The target is an SMP-30/gluconolactonase/LRE family protein from Neobacillus, or possibly one domain of it.

Target sequence: MTRERTTIVDSYDGKPLNGLNDLIFDQSGGLYFTEPMGSSATKPVGRVFYLPPNNREPILFLEGIAYPNGIAISANGQRVYISEFATNRIISVPSKEAKDARETPFCLRSI

Starting binder: VENQVLYFRIRDPQAPPGAPPIAYEPFLHRKEGGQWRVVRSLGILRAASEDEARRLRAAVDARVR

In silico complex, binder last:
């Protein structure tokens, strides 16, 4: 019986997800994933979720994004970068790890 | 060298009328050098019932071994 590691993310807040685009693991085995569907520059309802290691319940990491397309993590694991496709910019925020160690969010403007 | 599949239940906005209502997108993950990474989507599974969805996921799990 090898199904113990089968992981199903059935919902967030009682609803199925709208469709994912990009995913990336952090060094601790947590997973970021983007949810762009239904969002645009005038309807910025895109979200980014974090699934903690060995957990089936995603937590909301970011929202209010105009089509979160790609996602990346800095080499030291302290920052997360999200490409916002609809506005052609990159959002940079502290990682979940950094937020847990600190409480001061930081925003960068587009380049 | 370890492979695993993570399934996301999704609302499929591209589904044609009359398509099966239950949709999952499986993603293949691989553990290399002590770190997990995402390899690729394995394509959307569509099912008319939870029993069918379970069977489709089991078939994917078996092929990934």
């Amino acid at each position: 019986m090898t199904r113990e590691r089968t992981t199903i993310v059935d919902s967030y807040d009682g609803k199925p997800l709208n469709g994912l685009n990009d995913l990336i693991f952090d060094q601790s085995g947590g997973l970021y994933f983007t949810e762009p569907m239904g969002s645009s520059a005038t309807k910025p309802v895109g979200r980014v979720f974090y699934l903690p290691p060995n957990n089936r319940e995603p937590i909301l990491f970011l929202e209010g994004i105009a089509y979160p397309n790609g996602i990346a993590i800095s080499a030291n694991g302290q920052r997360v970068y999200i490409s916002e496709f609809a506005t052609n910019r990159i959002i940079s925020v502290p990682s979940k790890e950094a937020k847990d160690a600190r409480e001061t969010p930081f925003c960068l403007r587009s380049i | 060298v370890e492979n695993q599949v993570l399934y996301f239940r999704i609302r499929d906005p591209q589904a044609p009328p009359g398509a099966p209502p239950i949709a999952y997108e499986p993603f293949l993950h691989r553990k290399e050098g002590g770190q997990w990474r995402v390899v690729r989507s394995l394509g959307i599974l569509r099912a008319a019932s939870e029993d069918e969805a379970r069977r489709l996921r089991a078939a994917v799990d078996a092929r990934v071994r």

Every structure and binding outcome here was computed, and nothing was measured.

The first step combined Y7D and R11A. Binder Tyr7, in the first strand, lay against target Thr6 and Ile8 and made backbone hydrogen bonds with Thr7 and Val9. Binder Arg11, in a loop, bonded to target Asn18 and the Leu17 backbone. When these edits went in, predicted affinity fell sharply, and no reliable pose emerged. Aspartate suits strands poorly and may have unsettled the backbone pairing, though either edit could be responsible.

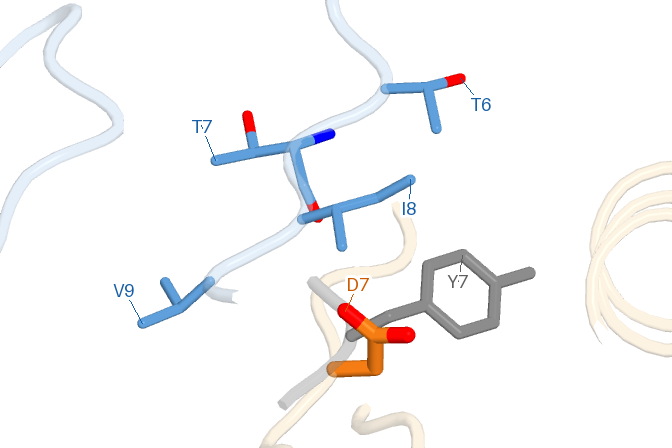
Y7D overlaid on the earlier pose near target Thr6, Thr7, Ile8 and Val9, with the old side chain gray, the new one orange and target residues blue. Only one of the repeated predictions is pictured each time, with dashes for its possible hydrogen bonds; a bond that most other predictions lack is treated as absent in the text.

Next came Q35Y and V38M in the third strand. Gln35 grazed target Asp26 and Gln27, while Val38 rested on target Leu23 and Phe25. Against the running best, still the starting binder, the variant ranked far lower for predicted binding. Its placement was uncertain; perhaps flexible methionine fitted that hydrophobic patch less well than compact valine.

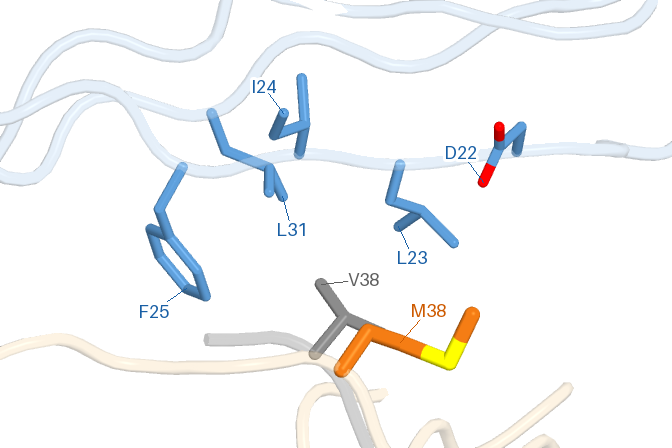
V38M beside target Leu23, Phe25 and Leu31.

Y7A removed the ring lying on target Thr6 and Ile8, and R37Q replaced an arginine that brushed target Phe25. The variant was dropped, being predicted to bind far worse. It had no dependable pose, and the lost ring seems the likelier cause, since Arg37 had made so little contact.

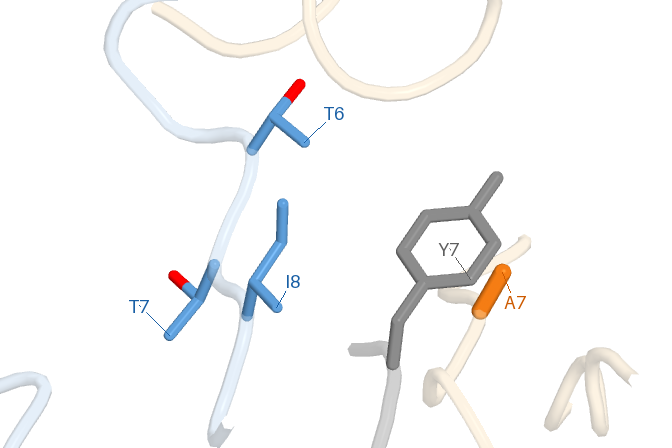
Y7A overlaid on the earlier pose near target Thr6, Thr7 and Ile8.

Q4W and W36I changed a first-strand glutamine that skimmed target Arg5 and a third-strand tryptophan that sat on target Phe25. The modelled hold on the target was much weaker. No clear pose formed. Isoleucine may be too small to replace tryptophan's broad face, although the added bulk at position 4 could also matter.

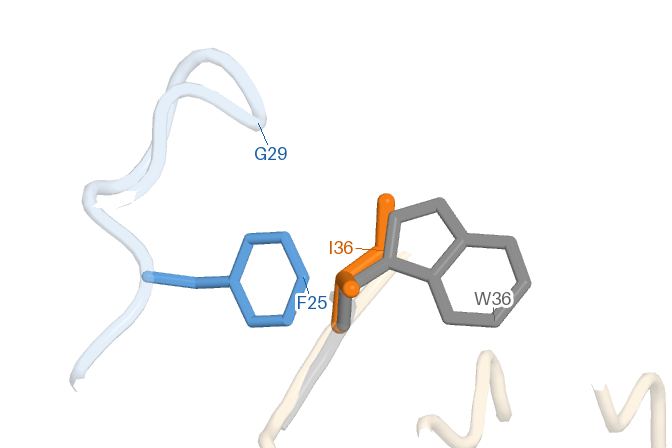
W36I overlaid on the earlier pose near target Phe25 and Gly29.

The following step paired H29I with A48E. His29, in the second strand, touched target Phe25 and Leu31; Ala48, in a loop, had no lasting target contact. Computed against the running best, the outcome was positive for binding, and both edits were kept. Ile29 touched only Phe25, and Glu48 stayed off the interface. A nonpolar, strand-favoring residue plausibly suits this patch better than histidine, but the edits were not separated.

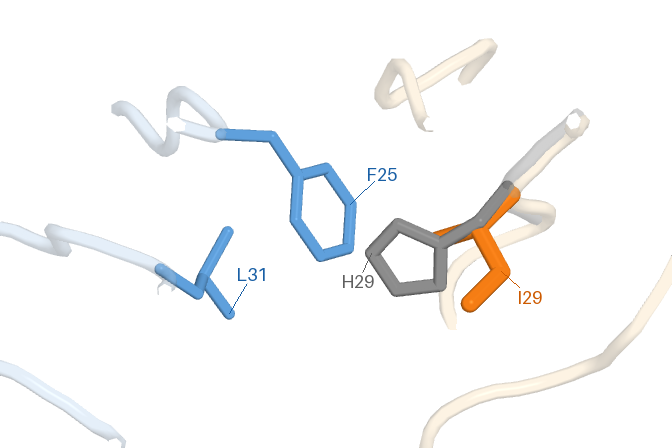
H29I beside target Phe25 and Leu31.

R9E and P13N followed. Arg9, in the first strand, paired its backbone with target Val9 and Leu17 and leaned on Asp10 and Pro16. Loop residue Pro13 grazed target Asn18 and Met37. With these edits, predicted affinity dropped steeply and the pose became unreliable. Glutamate may be repelled by target Asp10, and losing proline may loosen the loop.

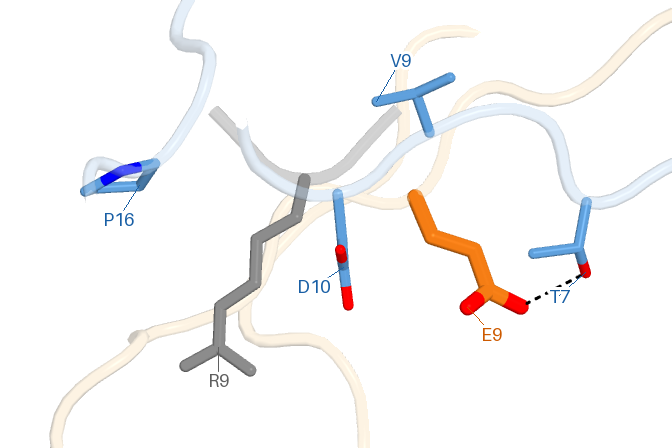
R9E beside target Thr7, Val9, Asp10 and Pro16.

Y24F came with Q35R. Second-strand Tyr24 touched target Ile8 and hydrogen-bonded to Asp10, while Gln35 lay at the fringe by target Asp26 and Gln27. The variant ranked about level with the running best for predicted binding and was not adopted. Phe24 kept the Ile8 contact, Arg35 settled against Gln27, and binder Arg9 gained a salt bridge with Asp10. The hydroxyl therefore looked dispensable, unless those gains masked its loss.

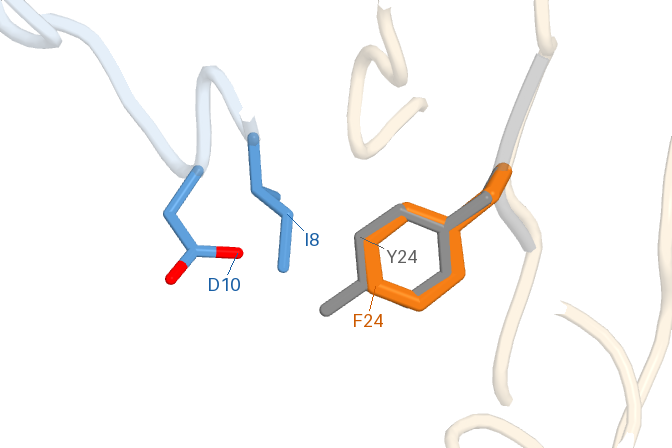
Y24F beside target Ile8 and Asp10.

R9Y and Y24E then replaced the arginine and tyrosine that both met target Asp10. This variant was set aside, with far worse predicted binding. It could not be placed with confidence. Removing a positive charge and adding a negative one beside an aspartate probably made the surfaces less compatible.

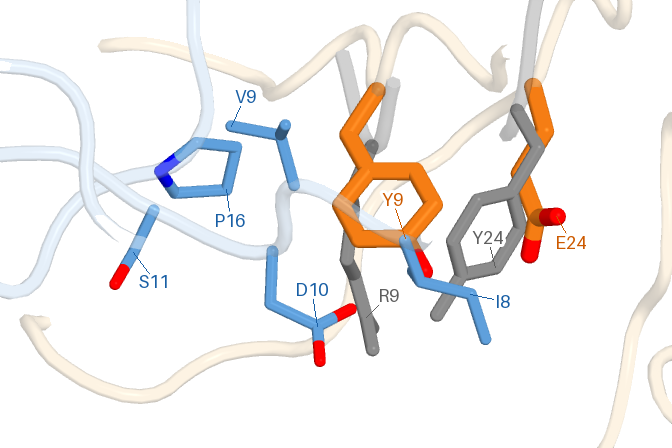
R9Y and Y24E overlaid on the earlier pose near target Ile8, Val9, Asp10 and Pro16.

E25Q and P26A altered neighboring second-strand residues, neither in regular contact with the target. The binder's modelled hold was stronger, and both edits were carried forward. Gln25 lay against target Leu20 and hydrogen-bonded to its backbone, and binder Ile10 gained contact with target Leu17. Glutamine can donate a hydrogen bond where charged glutamate cannot. Ala26 stayed clear of the target, but removing proline may have made the strand more regular.

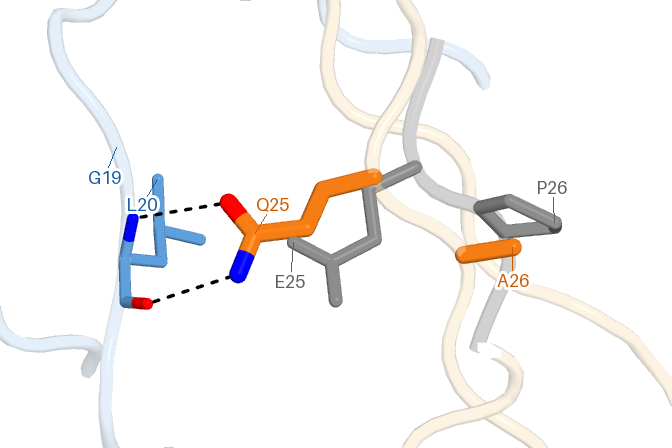
E25Q and P26A beside target Gly19 and Leu20.

Y7S and R57L changed two residues resting on target Ile8, one from the first strand and one from the helix. The computed outcome was negative for binding. Ser7 kept the backbone pairing and added a bond to the target's Thr7 backbone, but Leu57 scarcely reached Ile8. Binder Tyr24 lost its bond to target Asp10, and binder Phe27 left target Leu20, suggesting that the smaller side chains let the interface shift.

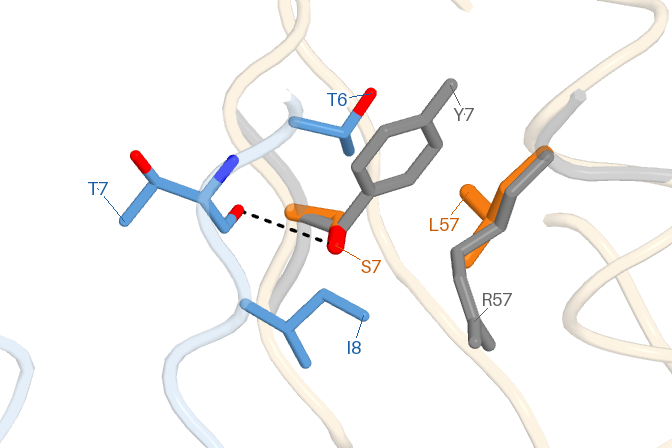
Y7S and R57L beside target Thr6, Thr7 and Ile8.

R9I was tried with W36I, replacing the arginine by target Asp10 and the tryptophan on target Phe25. Predicted affinity fell a long way. Ile36 still reached Phe25, and Ile9 touched Ile8 and Asp10, but only the backbone pairing with Val9 survived at position 9. The lost link to Leu17 may have mattered, and binder Tyr24 also let go of Asp10.

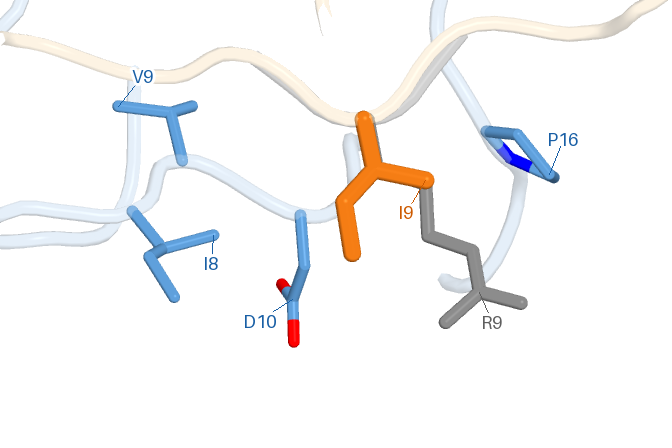
R9I beside target Ile8, Val9, Asp10 and Pro16.

Q4I and V5A edited the start of the first strand, where Gln4 brushed target Arg5 and Val5 brushed target Thr6 and Thr7. The variant ranked higher for predicted binding and became the running best. Ile4 nestled against Thr7, Ala5 touched it lightly, and binder Trp36 gained contact with Arg5. Branched isoleucine probably suits both the strand and threonine's methyl group, though the credit belongs to the pair.

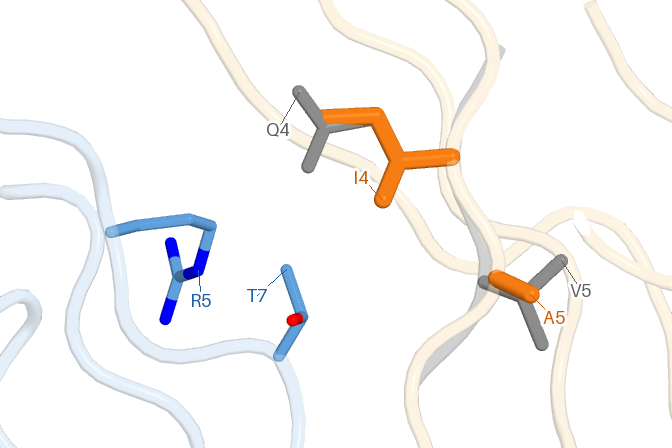
Q4I and V5A beside target Arg5 and Thr7.

Y7T and I10M came next. Tyr7 still paired with the target strand and touched Ile8, while loop residue Ile10 rested on target Leu17 and Gly19. The variant was discarded, as it was predicted to bind much worse. No trustworthy pose appeared. Threonine favors strands, so strand preference alone seemed insufficient at position 7, unless methionine caused the damage.

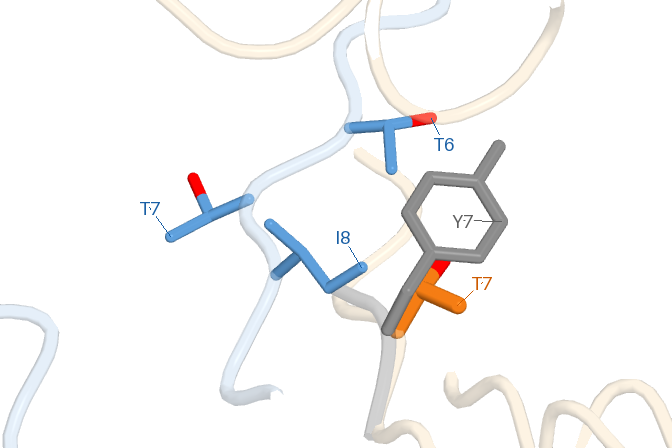
Y7T beside target Thr6, Thr7 and Ile8.

Y7F and R11H replaced the tyrosine on target Ile8 and the arginine bonded to target Asn18. The modelled hold was essentially unchanged, and the running best stayed. Both residues kept their backbone bonds, while the Ile8 and Asn18 contacts disappeared, as did a bond from binder Gln35 to target Gln27. Apparently those contacts were expendable with a ring at position 7 and the pairing intact.

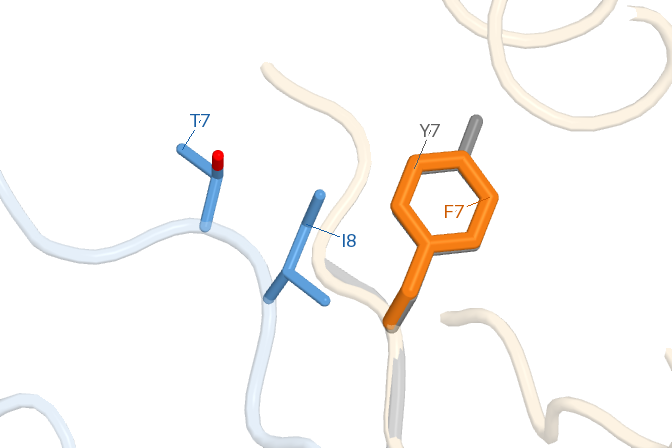
Y7F beside target Thr7 and Ile8.

Y7L and V38I changed that same tyrosine and the valine on target Leu23 and Phe25. The computed outcome was strongly negative for binding. Leu7 kept the pairing and touched target Thr6, Ile38 additionally reached target Ile24, and Ala5 formed new backbone bonds. However, binder Tyr24, Phe27 and Trp36 lost their links to target Asp10, Leu20 and Arg5, respectively. The sheet may have shifted into a poorer fit.

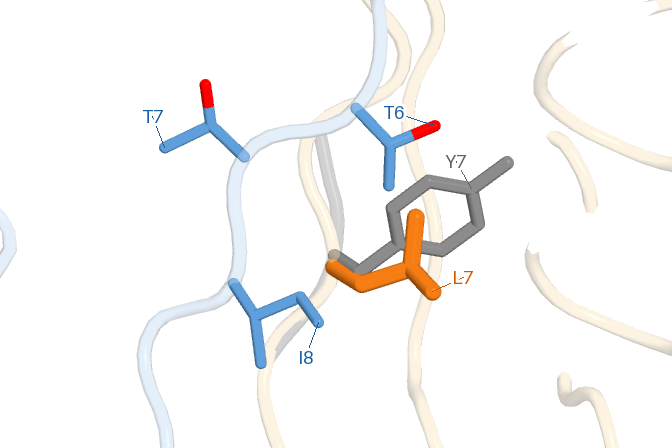
Y7L beside target Thr6, Thr7 and Ile8.

I29Y and L56V replaced the isoleucine on target Phe25 and a helix leucine with no persistent target contact. Once they were in, predicted affinity fell heavily. Tyr29 reached target Arg5 as well as Phe25, but binder Ile10 lost target Gly19 and binder Gln35 lost its Gln27 bond. These contacts hardly explain so large a fall; crowding by tyrosine or a destabilized helix is possible.

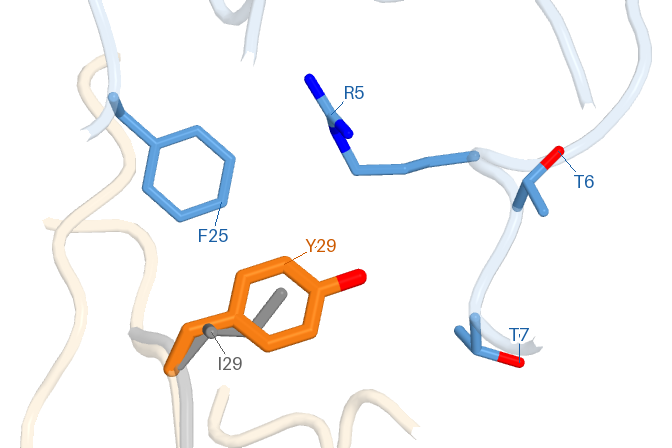
I29Y beside target Arg5, Thr6, Thr7 and Phe25.

F8T and R9Y altered the middle of the first strand. Phe8 sat among target Val9, Leu17, Leu20, Leu23 and Phe33, and Arg9 lay by target Asp10. The variant ranked far below the running best for predicted binding, with no credible pose. Threonine would likely leave that hydrophobic pocket underfilled, although R9Y had also appeared in an earlier poor variant.

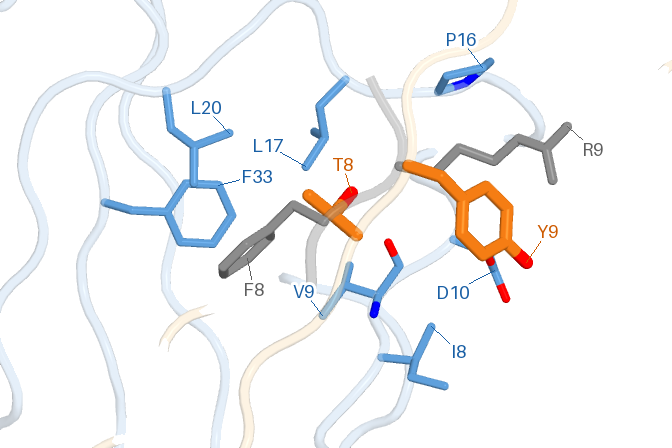
F8T and R9Y overlaid on the earlier pose near target Val9, Asp10, Leu17, Leu20 and Phe33.

The best design overall carried Q4I, V5A, E25Q, P26A, H29I and A48E. It ranked far above the start for predicted binding, with a confidently modelled interface.

Final binder: VENIALYFRIRDPQAPPGAPPIAYQAFLIRKEGGQWRVVRSLGILRAESEDEARRLRAAVDARVR

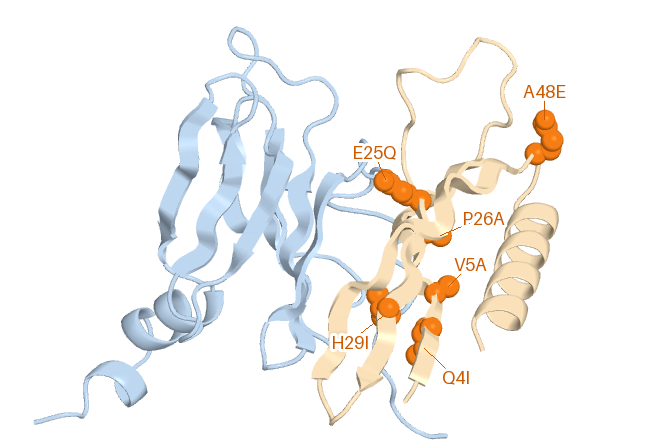
The final complex, with the target pale blue, the binder pale orange and side chains that differ from the start as orange spheres.

For this target, the predictions favor a binder whose residues 7, 9 and 11 pair backbones with target Thr7, Val9 and Leu17. They favor an aromatic ring at binder position 7, phenylalanine at 8 in the hydrophobic pocket, and arginine at 9 beside target Asp10. Around target Leu20, Leu23 and Phe25, the preferred surface was largely nonpolar: binder Phe27, Ile29, Trp36 and Val38. Isoleucine at 4 and glutamine at 25, each introduced with a neighboring alanine, added contacts with target Thr7 and Leu20.

Binder positions 11, 24 and 35 tolerated histidine, phenylalanine and arginine, respectively. The predictions argue against nonaromatic residues at 7, acidic residues near target Asp10, a smaller residue at 36, and added bulk at 29 or 38. Because every step made two edits, these preferences remain inferences about individual positions.